Mutating a nanobody against a bacterial HigA antidote protein

Target, a HigA family addiction module antidote protein: MIHEPLHPGEIIKELCINATGLTVTQVAKKLGVDRTTFSRLINGHAGISPEMAVRLSIALETPAAMWMNLQRDFDLYKAEKRRKKLRVEKITQAAA

Starting binder, a 121-residue nanobody: QVQLVESGGGLVQAGGSLRLSCAASGFIFGLGSVRWYRQAPGKEREWVAAILTNTGSTYYADSVKGRFTISRDNAKNTVYLQMNSLKPEDTAVYYCNVVKLISYRRLEYYWGQGTQVTVSA

In silico complex, binder last:
Amino acid sequence: MIHEPLHPGEIIKELCINATGLTVTQVAKKLGVDRTTFSRLINGHAGISPEMAVRLSIALETPAAMWMNLQRDFDLYKAEKRRKKLRVEKITQAAA
Amino acid sequence: QVQLVESGGGLVQAGGSLRLSCAASGFIFGLGSVRWYRQAPGKEREWVAAILTNTGSTYYADSVKGRFTISRDNAKNTVYLQMNSLKPEDTAVYYCNVVKLISYRRLEYYWGQGTQVTVSA
């Protein structure tokens, strides 16, 4: 059973704001982005772009791929919830 | 499962020093943080200091900057709060808190029982 992944923004907020005592404005400045851009990210209104993953990797000394994996898992989970609504047929066939 | 035990509290005169310890019984490294909070009687719990567990980067509330130092000993699985130049206003129960990211899916939160720090005038 796959547990629902956290919104990537919640993890970023926990590590950048809750763990540091820094404000949204201060973190946005350290990341080199607009305050609005960062606010949308941590509130779940935007996903982690590859550029943002690199910025976070520099700021938090983490692998950039880790941030992309968080976003991938979240996006894939959301897409899988719609599985029943997808009209898709198998391309493959059972061996004769 | 992580269990946390704080120690090192006690009674000290103003201007004195104490070192608090937060010993963990489980793995606390990787992406996350260890934090100290305190709560004085009749007041809300307040954040004091934090260390990011992957890098060792440290952060402090303005009220304790320059007086308190958070550090870690990875071999002992323990985080410390060195408290210098203590003031009566620092009197509180001090709590250790661990937040860790589990398998890219969830944050888990662990709290200790607290240790009393009393600073007399």
């Amino acid at each position: 059973m796959i547990h629902e992944p956290l919104h990537p923004g919640e993890i970023i907020k926990e590590l950048c704001i809750n763990a540091t005592g820094l404000t949204v404005t201060q973190v946005a400045k350290k990341l080199g982005v607009d305050r609005t851009t960062f606010s949308r990210l941590i509130n779940g209104h935007a996903g982690i772009s590859p550029e943002m993953a690199v910025r976070l990797s520099i700021a938090l000394e983490t692998p950039a791929a880790m941030w992309m994996n968080l976003q991938r898992d979240f996006d894939l989970y959301k897409a899988e919830k719609r599985r029943k609504k997808l009209r898709v047929e198998k391309i493959t066939q059972a061996a004769a | 499962q992580v269990q946390l035990v704080e120690s090192g509290g006690g009674l000290v005169q103003a201007g004195g020093s104490l070192r608090l310890s937060c010993a963990a019984s489980g793995f606390i490294f990787g992406l996350g943080s260890v934090r100290w909070y305190r709560q004085a009687p009749g007041k809300e719990r307040e954040w004091v200091a934090a260390i990011l567990t992957n890098t060792g980067s440290t952060y402090y509330a303005d009220s304790v900057k320059g007086r308190f130092t958070i550090s870690r000993d990875n071999a002992k699985n323990t985080v410390y709060l060195q408290m210098n130049s203590l003031k009566p206003e620092d009197t509180a129960v001090y709590y250790c808190n661990v937040v860790k990211l589990i398998s890219y899916r969830r944050l888990e939160y662990y709290w200790g029982q607290g240790t009393q720090v009393t600073v007399s005038a």

The site consisted of the target's N-terminal loop (H3, P5, L6), a helix carrying I11, E14 and L15, the loop from N18 to L22, and a stretch from A59 to Y77. The nanobody began with CDR3 against the N-terminal end, R35 and Y109 on target E14, W47 and Y59 on target T20, and N54 and T55 beside target L60 and E61. Numbering is sequential along each chain, without an antibody scheme. All structures and binding effects here came from a prediction model, and none from a lab experiment.

The first step combined L52T in CDR2 with R106K and L107F in CDR3, and predicted affinity fell. F107 added target I11 to the leucine's contacts with L6 and E14. However, T52 lost its light touch on the target, K106 no longer reached target H3, and the backbone hydrogen bond between binder R105 and target L6 disappeared. That lost bond may have mattered, but no single mutation could be blamed.

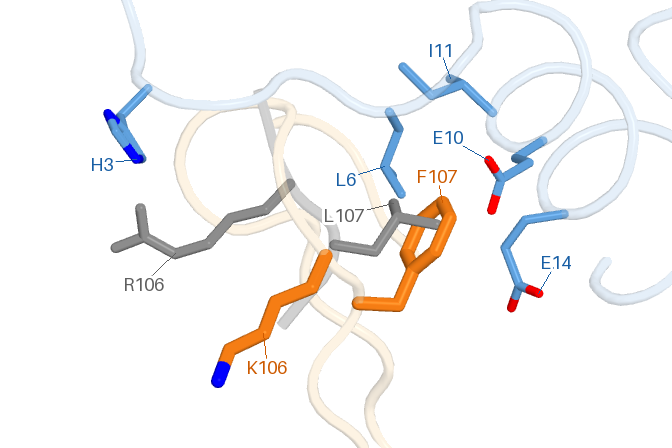
L107F and R106K near target H3, L6, I11 and E14, with old side chains in gray, new ones in orange and target residues in blue. Dashes in these pictures mark polar contacts in a single prediction; some don't hold up in repeat predictions, and the text doesn't count them.

S33D, Y59W and L107Y, made together on the starting design, were predicted to impair binding severely. The original residues had lain against target A19, T20 and the L6/E14 patch, respectively. The variant could not be placed reliably, so there were no new contacts to interpret.

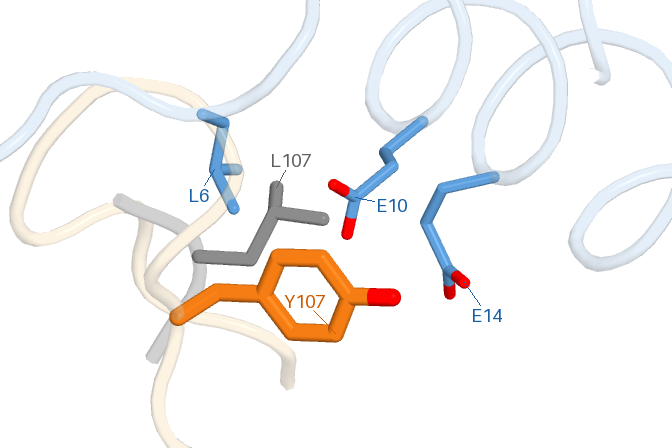
L107Y laid onto the starting design's pose, beside target L6, E10 and E14.

With S33L alone, predicted affinity was far lower, and again the model found no convincing binding mode. This CDR1 serine had just grazed target A19. Since the earlier aspartate was also larger than serine, limited room is a plausible reading, although only leucine was tested by itself.

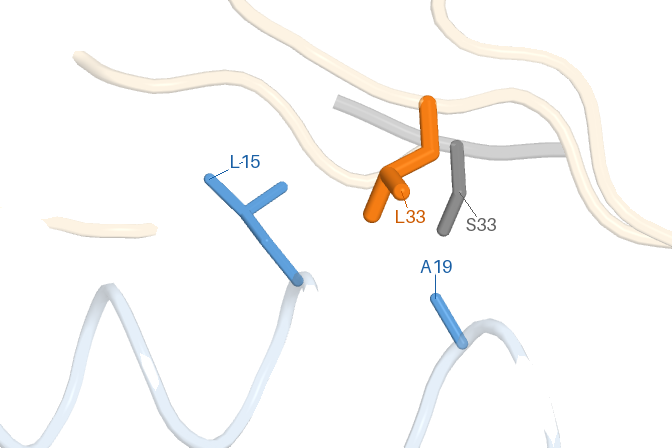
S33L beside target L15 and A19.

L31F in CDR1 left predicted affinity about the same. The leucine had rested on target L15 and M66, whereas the ring kept M66 and exchanged L15 for T62 and P63. Binder Y104 also came off target L70. This looked like an even trade of packing, and the starting design stayed in place.

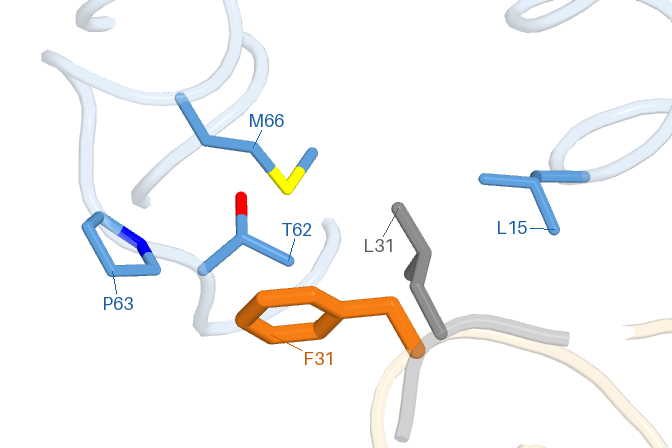
L31F among target L15, T62, P63 and M66.

Y59F in CDR2 was predicted to improve binding. The tyrosine had packed on target T20, and the phenylalanine reached L22 as well, while binder L31 picked up target T62. Removing the hydroxyl probably suited the ring to the greasy leucine side chain. This became the best design so far.

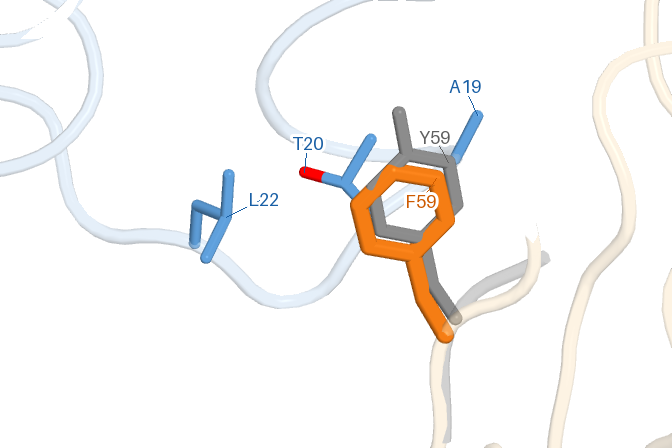
Y59F next to target A19, T20 and L22.

The next step made R35Y and L107F along with the reversion F59Y, and predicted affinity fell sharply. In CDR1, Y35 formed hydrogen bonds to target E14 and the A19 backbone, but could not supply the arginine's salt bridge to E14. Binder S33 gained a bond to that glutamate while Y109 lost its hold on it. Y59 gave up target L22, and F107 touched the same residues as the leucine. The lost charge pair was a likely contributor, on top of undoing Y59F.

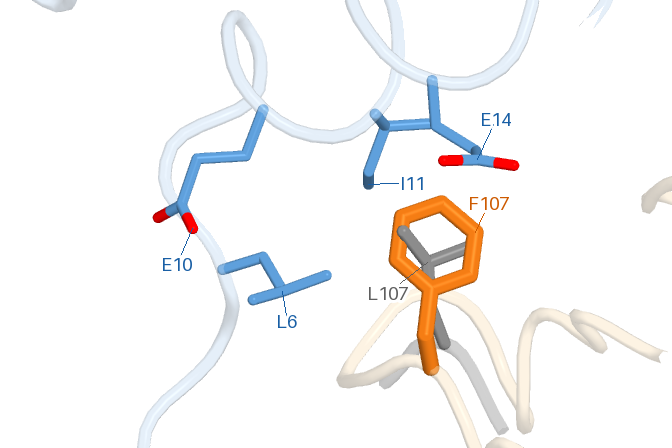
L107F against target L6, E10, I11 and E14.

I28L in CDR1 was predicted to be harmless, with no real gain either. Neither side chain made lasting contact with the target. Binder N54 acquired a hydrogen bond to the backbone of target E61, but the Y59F design remained the best so far.

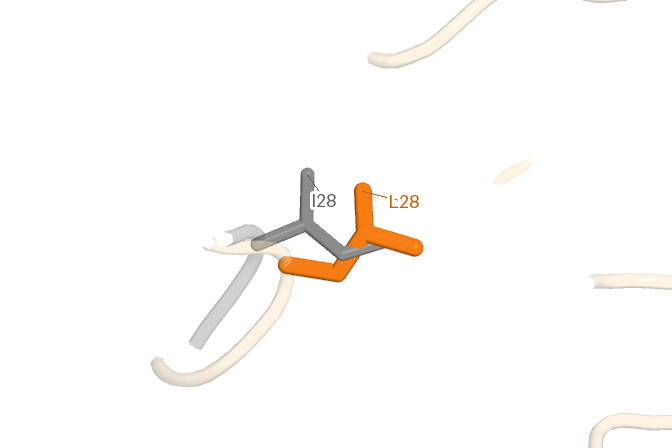
I28L, with no target residue close enough to draw.

A50V in CDR2 was predicted to weaken binding. The valine pressed on target A19, which the alanine had only brushed, and binder L31 lost target T62. As at position 33, extra bulk facing A19 may have nudged the binder out of position, so closer contact was not automatically useful.

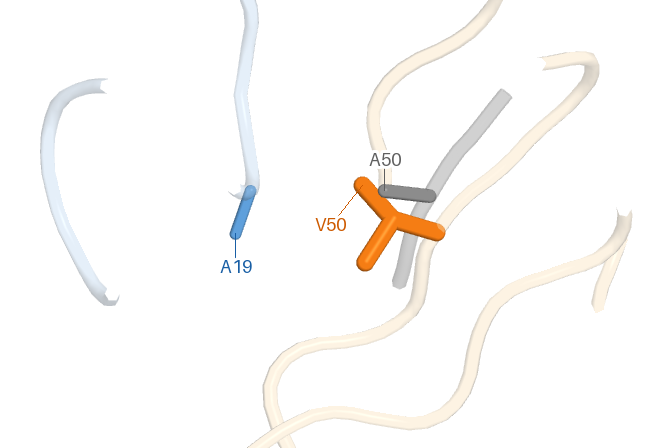
A50V facing target A19.

When I28L was combined with L52I and R105G, predicted affinity rose, and all three were carried forward. L28 stayed away from the target, and I52 touched it only lightly, at T20 and L60. G105 kept the backbone hydrogen bond to target L6, which needs no side chain. Binder L101 gained target M66, and the bond from N54 to the target's E61 backbone reappeared. Glycine may have let CDR3 settle more comfortably. Since I28L alone had been neutral, the other two were the likelier causes, but they were not separated.

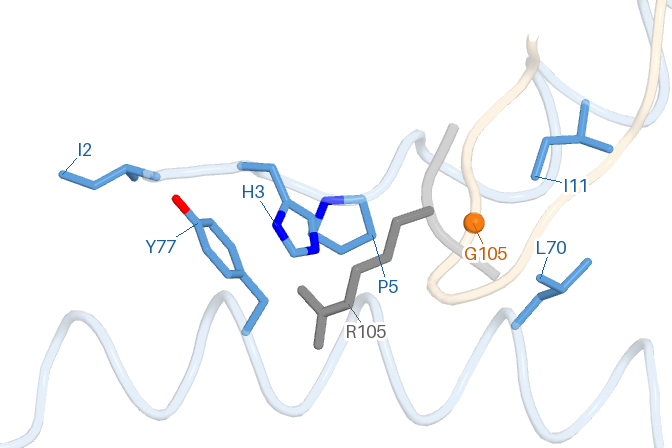
R105G near target H3, P5, I11, L70 and Y77.

F29S in CDR1 was predicted to strengthen binding and gave a new best design so far. Neither residue had a persistent contact with the target, so the interface did not explain the gain. An indirect effect on loop shape is one possibility.

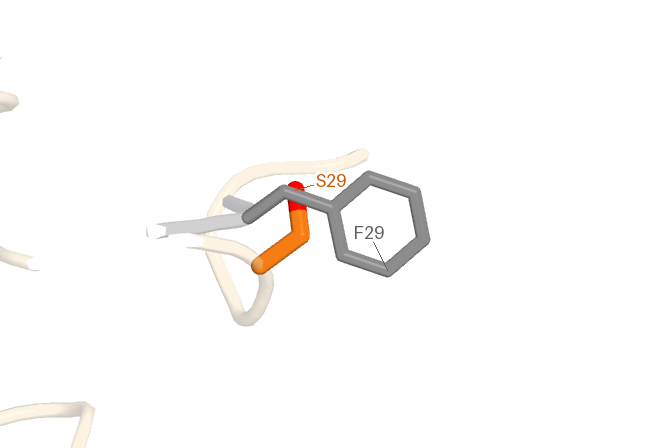
F29S, with no target residue within drawing range.

Predicted affinity was much lower with R35K. Lysine kept the salt bridge to target E14 and the packing on A19, but lacked the arginine's hydrogen bond to the E14 backbone. Framework residue W47, which by now packed on target A19 and bonded to its backbone, lost both interactions. Charge alone seemed insufficient. Arginine's broad guanidinium group can donate hydrogen bonds in several directions, which neither lysine nor the earlier tyrosine could match.

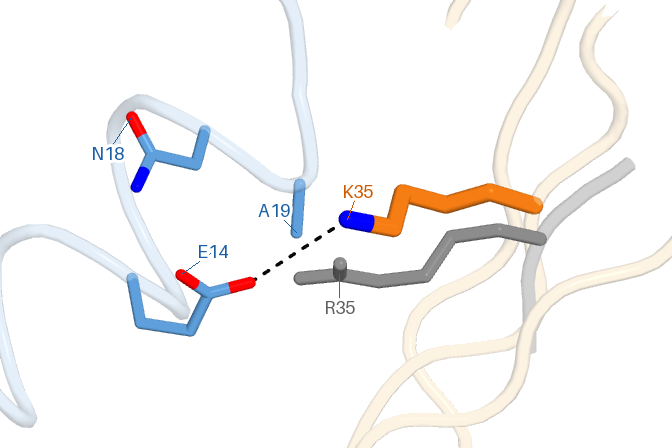
R35K beside target E14, N18 and A19.

G105M was predicted to be very harmful. The methionine preserved the backbone bond to target L6 and added packing on P5, L70 and D73, yet binder W47 again let go of target A19. Arginine had been accommodated here earlier, so length alone was an unlikely explanation. Perhaps a hydrophobic side chain lodging against these residues shifted the binder at the expense of the other end of the site.

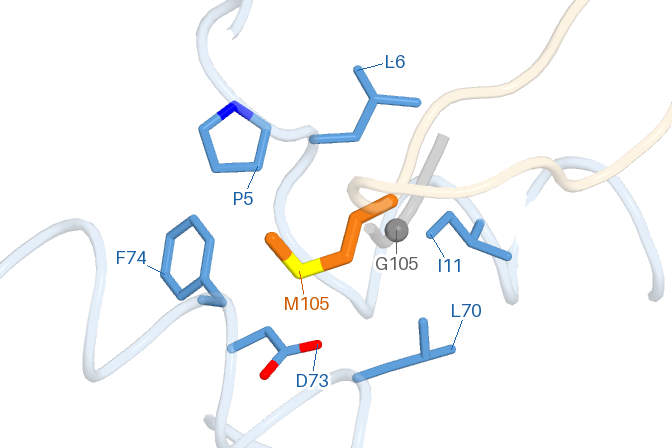
G105M among target P5, L6, L70 and D73.

Three CDR3 mutations together, L101I, Y104N and Y109H, were predicted to impair binding. I101 kept target I11 but traded M66 and L70 for L15. N104 only skimmed target P5 and D73, where the tyrosine had packed on H3 and P5. H109 lost the hydrogen bond to target E14, and binder W47 lost its bond to target A19. The shorter side chains at 104 and 109 probably fell short of their partners, though each mutation's share was unknown.

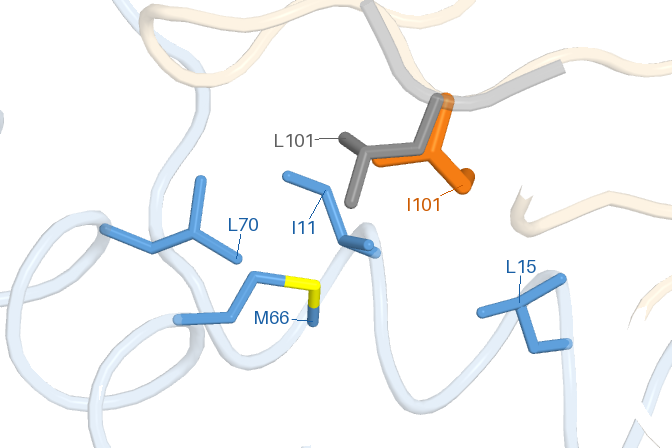
L101I near target I11, L15, M66 and L70.

With F59D, predicted affinity dropped steeply. The aspartate stayed on target T20 and made a hydrogen bond to the G21 backbone, but gave up L22. Binder R35 lost its bond to the target's E14 backbone, and W47 lost target A19. Phenylalanine, tyrosine and aspartate thus ranked in a way consistent with a preference for a nonpolar ring here.

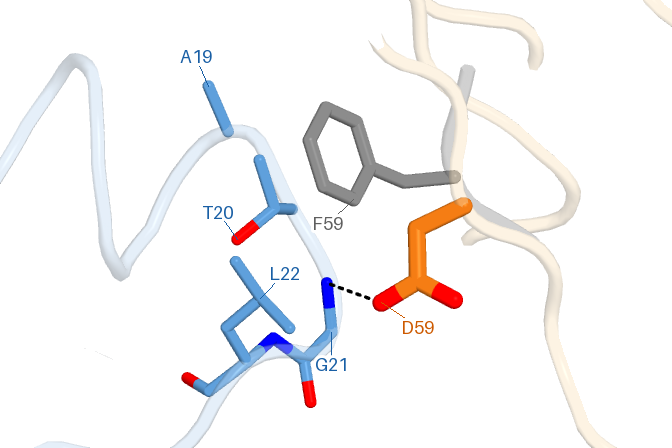
F59D beside target A19, T20, G21 and L22.

N54F, Y104F and Y109I together were predicted to weaken binding greatly. In CDR2, F54 packed on target T62 but could not replace the asparagine's hydrogen bonds to the L60 and E61 backbone. F104 held target H3 and P5 only loosely, and I109 left E14. Binder T55 also lost target L60, and W47 lost target A19. Each mutation removed a polar group, and the missing hydrogen bonds were a plausible cause.

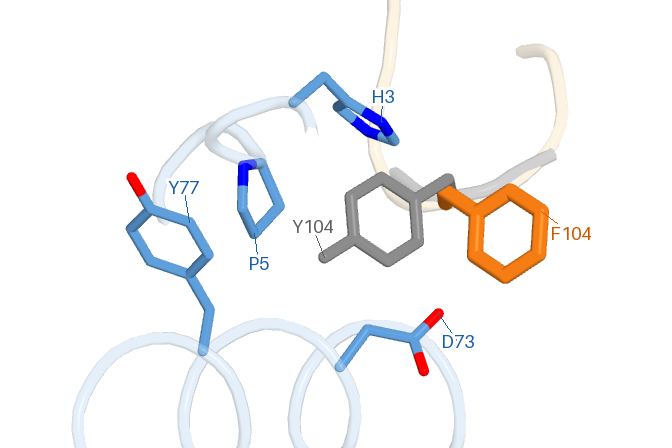
Y104F near target H3, P5, D73 and Y77.

The combination of I52K, N54D and G105L gave far lower predicted affinity, with no dependable model of the complex. It put a charge near target L15 and L60, removed the amide that had bonded to the target backbone near E61, and placed another hydrophobic side chain at 105. Any of these could have been responsible.

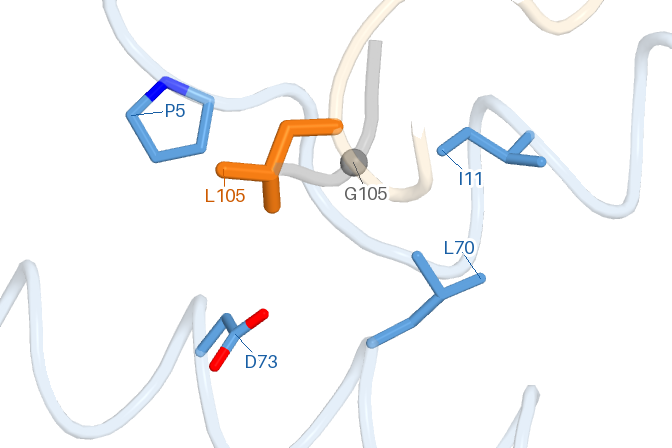
G105L near target P5, I11, L70 and D73.

T55P in CDR2 was predicted to be harmful. Proline packed on target L60 and E61 as the threonine had, but neighboring binder N54 lost its bond to the L60 backbone, and W47 came off target A19. The rigid proline may have bent the loop away from its hydrogen-bonding geometry.

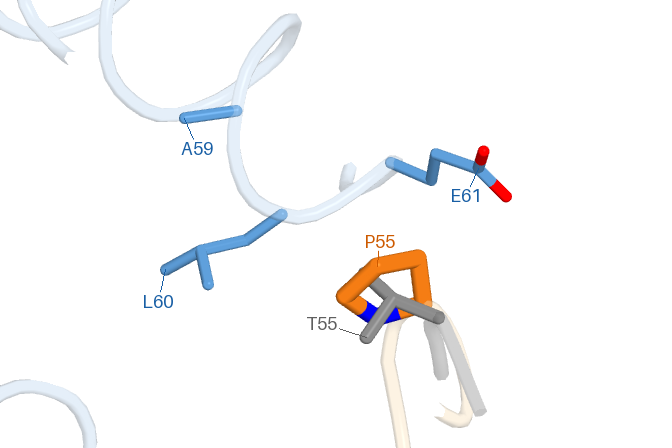
T55P against target A59, L60 and E61.

The best design overall came from the F29S step and carried I28L, F29S, L52I, Y59F and R105G. Its predicted affinity was far higher than the starting design's, and its interface was modelled with confidence.

Final binder: QVQLVESGGGLVQAGGSLRLSCAASGFLSGLGSVRWYRQAPGKEREWVAAIITNTGSTFYADSVKGRFTISRDNAKNTVYLQMNSLKPEDTAVYYCNVVKLISYGRLEYYWGQGTQVTVSA

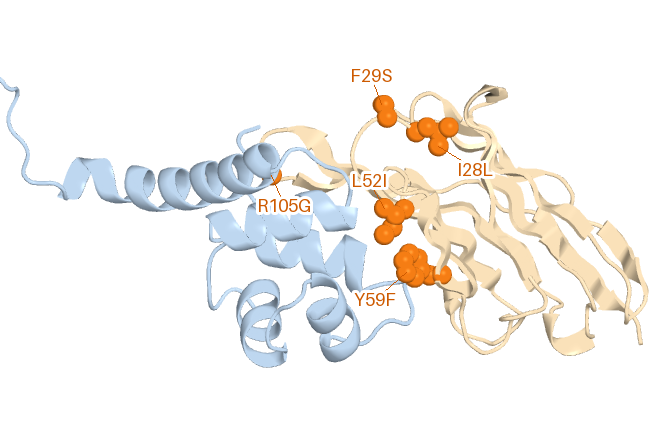
The whole final complex, with the target in pale blue, the binder in pale orange and side chains that differ from the start as orange spheres.

For this target, the predictions favored arginine at binder position 35 to grip target E14, supported by Y109, and phenylalanine at 59 against target T20 and L22. They favored keeping W47 on the target's A19 to G21 loop, since its bond to A19 vanished in many variants with lower predicted affinity. N54 bonded to the target's L60 and E61 backbone, with T55 alongside. L31, L101 and L107 covered the hydrophobic surface around target L6, I11, L15 and M66, while Y104 lay on target H3 and P5 and G105 paired with the L6 backbone. The evidence for 54, 101, 104, 107 and 109 came only from combined mutations, so it was less firm.

The predictions argued against extra bulk at binder positions 33 and 50, lysine at 35, proline at 55, aspartate at 59 and a large hydrophobic residue at 105. Added packing repeatedly failed to help when it came at the cost of interactions already in place.